The target is a universal stress protein from Spirulina.

Target sequence: MDKTPDQAIPFAEPKAITRILVAVDPRNTNPQVFAQALHLAQLHQSELHICHCLHDLLPPASGAFAGGSLGMYGGSFSPELFEQSQSLIQQEWERVNLWLQQFIDQAQSQGVKATAHHGEGDPGFYICKAAQDWHADLVVVGRRGRSGISEMLMGSVSNHVVHHAPCAVFVVQ

Starting binder sequence: IDEFLMRAANEFAASGLQQDRYEDVIQRADRNGKLRRALISVVFVKDENGQPEIDSLSILFLPEQ

Computed backbone of the complex, before any changes:
Amino acid sequence: MDKTPDQAIPFAEPKAITRILVAVDPRNTNPQVFAQALHLAQLHQSELHICHCLHDLLPPASGAFAGGSLGMYGGSFSPELFEQSQSLIQQEWERVNLWLQQFIDQAQSQGVKATAHHGEGDPGFYICKAAQDWHADLVVVGRRGRSGISEMLMGSVSNHVVHHAPCAVFVVQ
Amino acid sequence: IDEFLMRAANEFAASGLQQDRYEDVIQRADRNGKLRRALISVVFVKDENGQPEIDSLSILFLPEQ
Repeated sequence: MDKTPDQAIPFAEPKAITRILVAVDPRNTNPQVFAQALHLAQLHQSELHICHCLHDLLPPASGAFAGGSLGMYGGSFSPELFEQSQSLIQQEWERVNLWLQQFIDQAQSQGVKATAHHGEGDPGFYICKAAQDWHADLVVVGRRGRSGISEMLMGSVSNHVVHHAPCAVFVVQ
Repeated sequence: IDEFLMRAANEFAASGLQQDRYEDVIQRADRNGKLRRALISVVFVKDENGQPEIDSLSILFLPEQ
């Protein structure tokens, strides 16, 4: 890149942190994860994207069948149980949306532009894909996963993010 | 990454908990799949059982040459 001959700064400018993605979990909330991400977004005047993966919130599909395993007692599909299962999934989806809105409101109260998204699947994979698709400059995650009983230095989610995220990573305790 | 973290945790434990910060330069793929140099930094604390626990960890790409 061509530089003008009278630059006042002879060293390369650090890459700006303009898009910060933070992963949150309603069942294992470490308040420092969001707090640190929000603070960094304030300092760098960054946009904040708040994400959550719903892997653990979906009941197994087998919950819609009455009478146990297929074919053993002539078990049949129960439309009532299927509808109840779908209704519970929808209610949980709505509950997560309301919960995510609280983070958006909190960020906005501090002058930070914020959006949120949630999805299904493996949390580590989801976070890395979201960072790629949203062009995050930094991903902020908690050190421990949902179990909280791992003997490893990091939970499986943070370990996956550390190895595979397409950008800078900050792991918070 | 894993080798660095295990080595750093062992060094922290062996130091009698005196040295809590460790750094190294690693290779890491960027969003285009290109391997780049990255700085990995870890800070340890002592957990309730006296074992190493990560307080914070960061991975930052170093400037390209």

None of these binders has been made or tested, so every structure and every effect on binding is a prediction.

Could Arg28Tyr cost the binder some of its grip, given that Arg28, on its first strand, hydrogen-bonds to the backbone of the target's Val162, Ala165 and Cys167? Yes, the predicted grip loosens sharply, and the starting design remains the current lead. The variant cannot be placed reliably on the target. Arginine can donate hydrogen bonds to several backbone carbonyls at once, which a tyrosine hydroxyl probably cannot match.

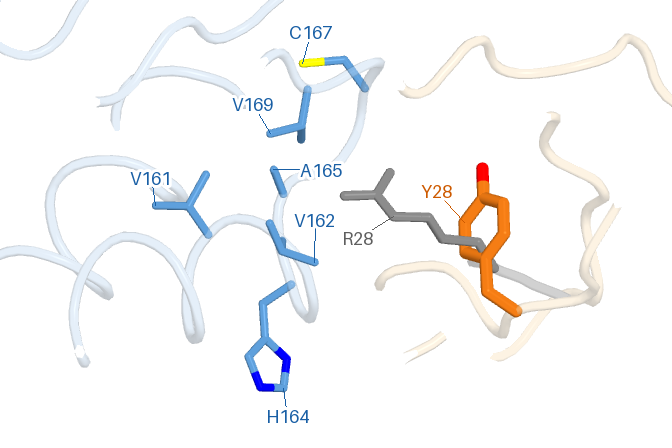
Arg28Tyr is overlaid on the lead's pose near the target's Val162, Ala165 and Cys167, with the old side chain gray, the new one orange and target residues blue. These views use one predicted model apiece and draw its polar contacts as dashes; the text follows the consensus of the predictions, so the two can differ.

Does Arg28Leu, at the same hydrogen-bonding position, favour or disfavour binding? It strongly disfavours predicted binding and is dropped. No dependable arrangement of the two proteins emerges. Leucine's side chain has no donors, so it would leave the target's carbonyls without their partner.

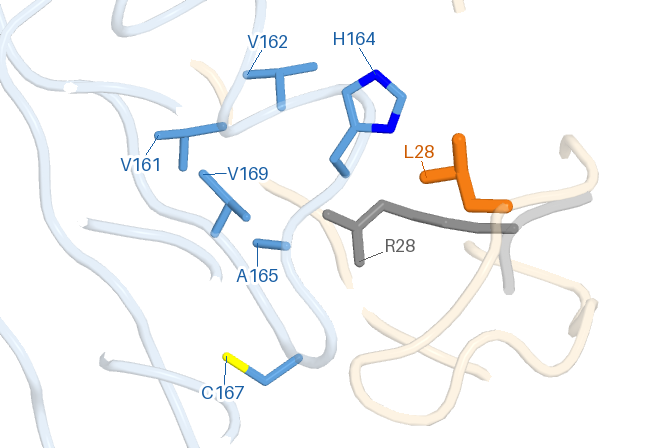
Arg28Leu is overlaid on the lead's pose beside the target's Val162, Ala165 and Cys167.

If we swap in Arg28Pro, again replacing the arginine that reaches the target's backbone, does the binder hold on any differently? Yes, in the model it loses much of its hold, and the lead is unchanged. Its position on the target becomes uncertain. Proline may distort the strand, but the simplest explanation is the one it shares with tyrosine and leucine: arginine's hydrogen bonds are missing.

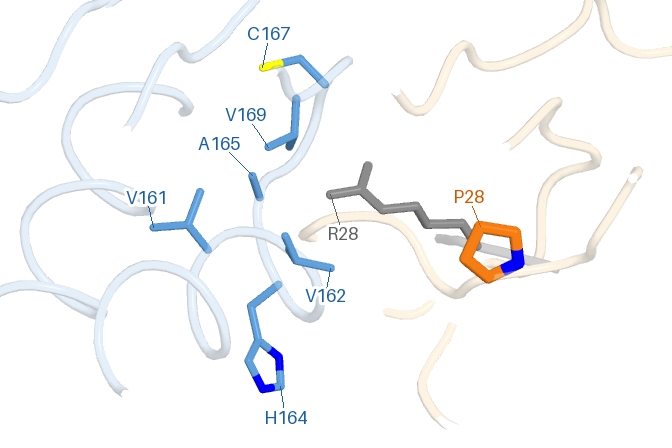
Arg28Pro is overlaid on the lead's pose, with the target's Val162, Ala165 and Cys167 nearby.

Ala9, in the binder's first helix, rests against the target's Leu153. Could Ala9Glu weaken the grip? No, the computed grip stays about as before, and the substitution is not kept. Glu9 still lies against Leu153, and the binder's Leu57 gains a contact with the target's Val162. Glutamate may be tolerated because its carbon stem can touch the leucine while its charge stays in water.

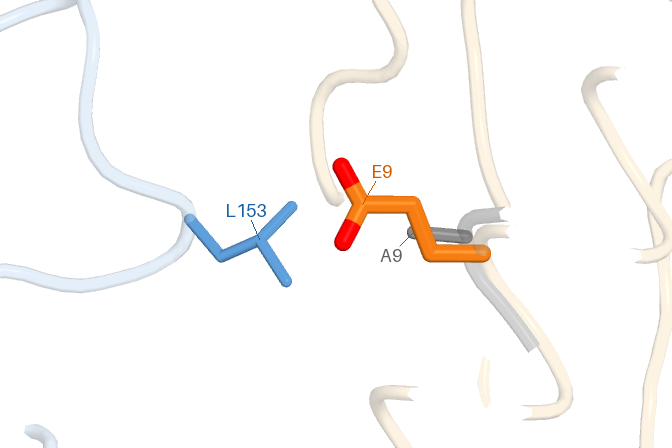
Ala9Glu is shown with the target's Leu153.

Ile59, on the binder's third strand, presses against the target's Val162 and pairs backbone to backbone with Val169. Is Ile59Ala helpful or harmful to binding? It is predicted to be very harmful, so Ile59 stays. The model finds no trustworthy placement for the variant. Alanine can make the same backbone bonds in principle, so the likely losses are isoleucine's hydrophobic bulk and its preference for strands.

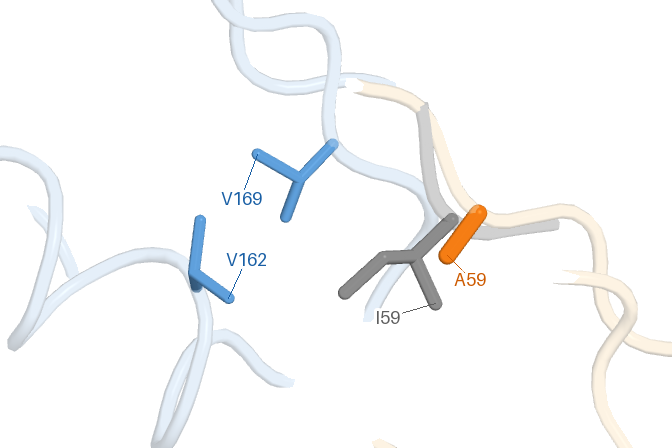
Ile59Ala is overlaid on the lead's pose next to the target's Val162 and Val169.

On the same strand, Leu57 meets the target's Val171 through both side-chain packing and backbone hydrogen bonding. Does the binder hold on differently with Leu57Lys? Yes, its predicted hold is far weaker, and the lead stands. The bound geometry is left unresolved. Lysine would bring a charge into a hydrophobic patch, where shedding water is probably too costly.

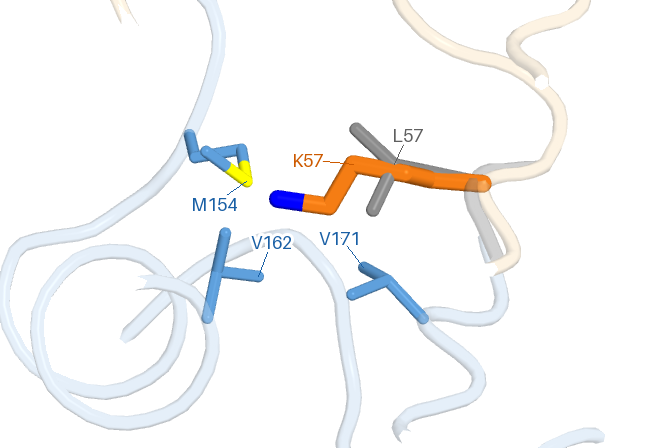
Leu57Lys is overlaid on the lead's pose among the target's Met154, Val162 and Val171.

Could Asp30Ile loosen the grip, when Asp30 on the binder's first strand only grazes the target's Pro166? Yes, the modelled grip loosens greatly, and the substitution is discarded. The variant has no well-defined position on the target. So light a contact does not explain this. Aspartate often stabilizes turns, and here it may shape the adjoining binder loop that carries Arg31.

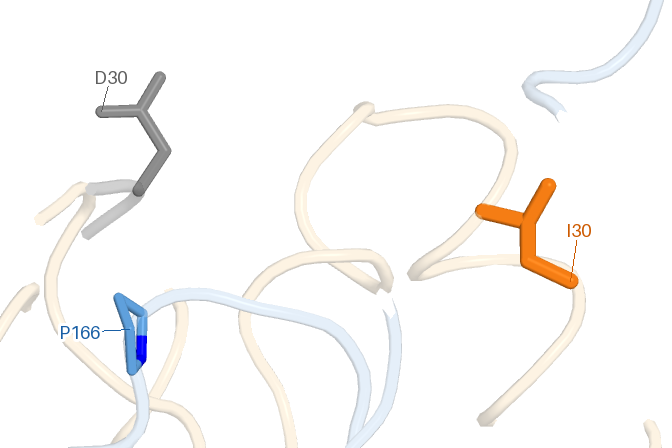
Asp30Ile is overlaid on the lead's pose by the target's Pro166.

Phe61, on the binder's third strand, lies against the target's Cys167. Would Phe61Val work for or against binding? It works heavily against predicted binding, and Phe61 is retained. The complex can no longer be modelled with confidence. Valine is hydrophobic and suits a strand, but it probably lacks the reach and broad face with which the ring covers this spot.

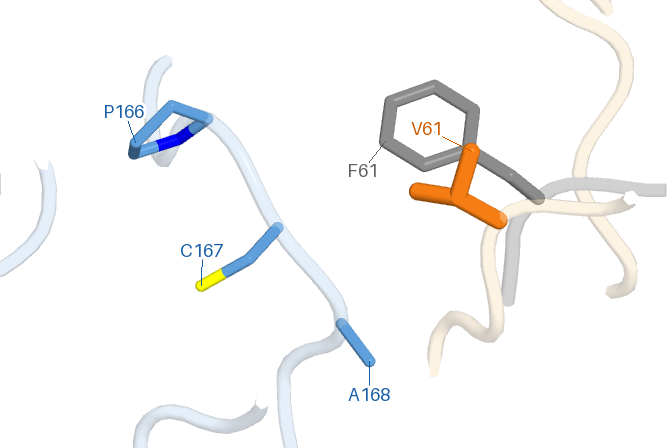
Phe61Val is shown with the target's Pro166, Cys167 and Ala168.

Ile1, at the binder's amino terminus, nestles against the target's Val162 and His163. If we swap in Ile1Tyr, does the hold change? Yes, the binder is expected to lose some hold, and the lead stays as it is. Tyr1 keeps both contacts and adds a hydrogen bond to the target's Asn159, but the binder's Arg31 loses its backbone pairing with the target's Pro166. The ring may fit less comfortably than isoleucine and shift the binder a little. An added hydrogen bond need not be a net gain.

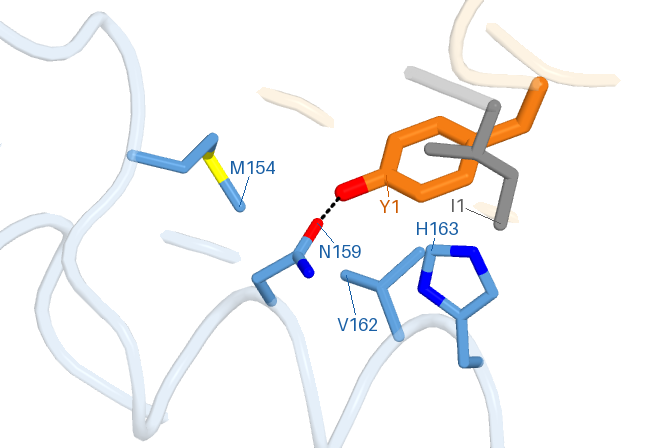
Ile1Tyr is shown among the target's Met154, Asn159, Val162 and His163.

Could Gly16Asp cost the binder any grip, at a loop position that makes no lasting contact with the target? No, the predicted grip tightens, and this variant becomes the current lead. Asp16 makes no lasting contact either, so the interface offers no explanation. Replacing a flexible glycine may steady the loop, or the added charge may help indirectly.

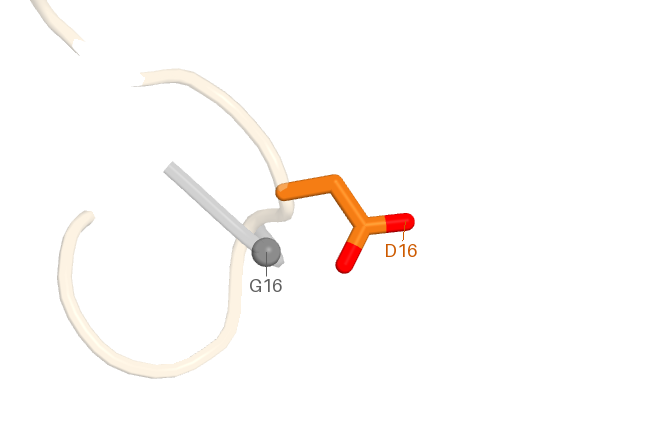
Gly16Asp is shown with no target residue close enough to be drawn.

Leu60, on the binder's third strand, just brushes the target's Ala168. Does Leu60Met favour or disfavour binding? By prediction it does neither, and the lead keeps Leu60. Met60 touches Ala168 just as lightly. Both side chains are hydrophobic and similar in size, so the exchange probably changes little.

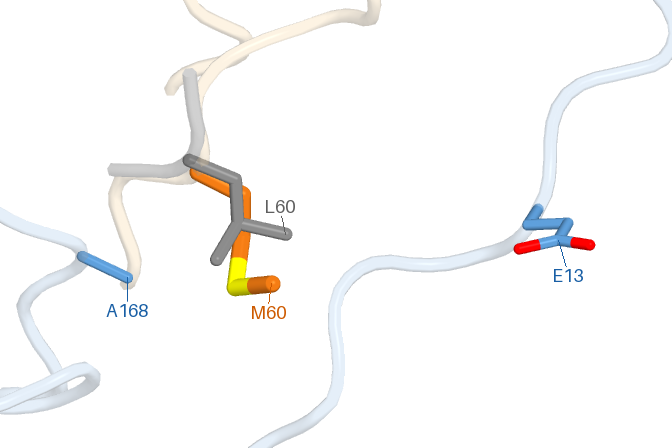
Leu60Met is shown with the target's Glu13 and Ala168.

With Asp30Glu, which lengthens the binder residue that skims the target's Pro166, is the hold any different? Yes, the computed hold falls steeply, and Asp30 stays. Where the variant sits is uncertain. Since glutamate keeps the charge yet fares as poorly as isoleucine, charge alone is not enough. Aspartate's short geometry may be what the neighbouring loop needs, though the target contacts cannot settle this.

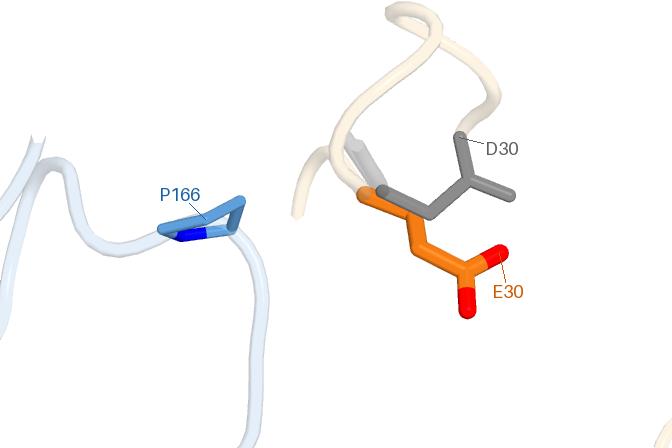
Asp30Glu is shown beside the target's Pro166.

Ser58, on the binder's third strand, makes only glancing contact with the target's Val169 and Phe170. Could Ser58Leu weaken the grip? No, the modelled grip tightens, and the current lead now carries Gly16Asp+Ser58Leu. Leu58 settles against Phe170. A larger hydrophobic side chain probably shields a part of the aromatic ring that the small, polar serine leaves exposed.

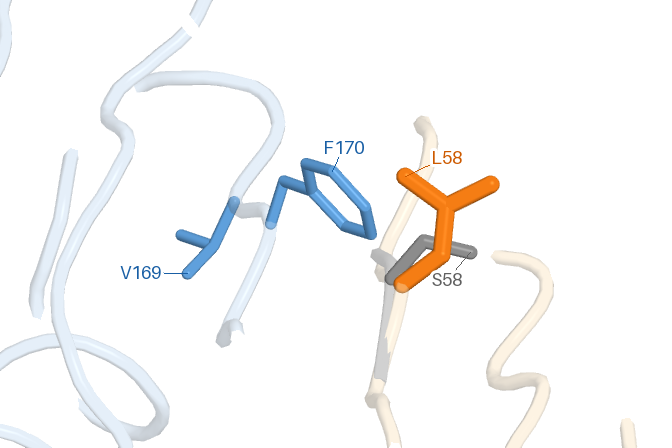
Ser58Leu is shown with the target's Val169 and Phe170.

In this lead, the binder's Arg28 still hydrogen-bonds to the backbone of the target's Val162, Ala165 and Cys167. Does Arg28Tyr help or hinder binding in this setting? It severely hinders predicted binding and is set aside. Once more, no reliable bound arrangement appears. The gains made elsewhere apparently cannot replace arginine's hydrogen bonds.

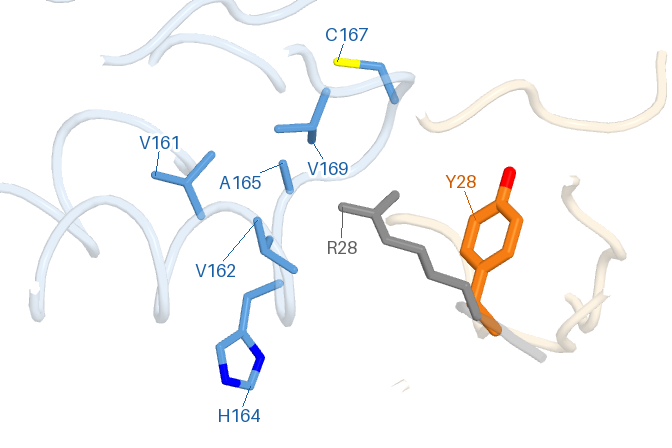
Arg28Tyr is overlaid on the updated lead's pose near the target's Val162, Ala165 and Cys167.

Arg31, in a binder loop, lies against the target's His135, bonds through its own backbone to Gln132 and hydrogen-bonds to the backbone of Ala136. If we swap in Arg31Tyr, does the binder hold on differently? Not really; the predicted hold is much the same, and the lead keeps Arg31. Tyr31 hydrogen-bonds to the backbone of the target's Ala131 and Ala136 and rests against Gln132, His135, Pro166 and Cys167. The ring's wider packing seems to make up for what arginine provided, so a positive charge appears dispensable here.

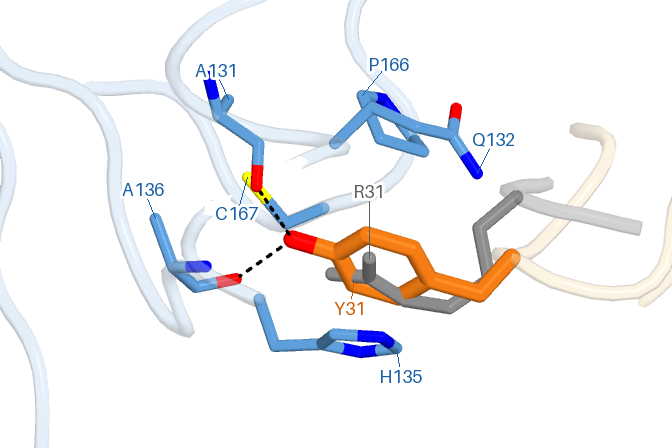
Arg31Tyr is shown among the target's Ala131, Gln132, His135, Ala136, Pro166 and Cys167.

Could Ile1Asn cost some grip, by replacing the binder side chain that sits against the target's Val162 and His163? Yes, the expected grip loosens, and Ile1 is retained. Asn1 loses Val162 and only brushes His163. Together with the tyrosine result, this suggests that the site prefers a compact aliphatic side chain to a polar or bulky aromatic one.

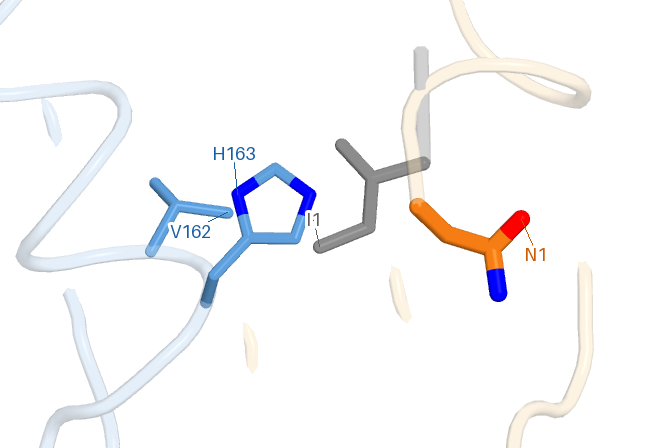
Ile1Asn is shown with the target's Val162 and His163.

The best design overall is Gly16Asp+Ser58Leu, which has a confidently modelled interface and is predicted to bind far better than the starting binder.

Final binder sequence: IDEFLMRAANEFAASDLQQDRYEDVIQRADRNGKLRRALISVVFVKDENGQPEIDSLLILFLPEQ

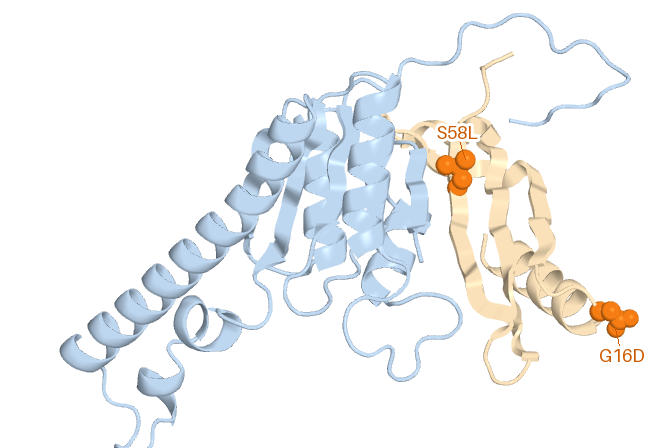
The whole final complex is shown with the target pale blue, the binder pale orange and the side chains that differ from the start as orange spheres.

For this target, the predictions favour a binder strand that pairs along the target's Val169, Val171 and Gln173 and carries sizeable hydrophobic side chains. The binder's Leu57 covers the target's Met154, Val162 and Val171, while Leu58 meets Phe170, Ile59 meets Val162 and Phe61 meets Cys167. Avoid a positive charge at binder position 57 and smaller side chains at 59 or 61.

The predictions also favour Arg28, for its hydrogen bonds to the target's backbone at Val162, Ala165 and Cys167, and Ile1 against the target's Val162 and His163. Aspartate is preferred at binder positions 16 and 30, although neither touches the target much and even glutamate is a poor replacement at 30. Binder positions 9, 31 and 60 tolerate the substitutions tried. The binder's Asp2 hydrogen-bonds to the target's His163, Glu53 forms a salt bridge with Arg143, and Ile54 lies against Arg143, Leu153 and Met154, but no round varies them, so their importance is untested.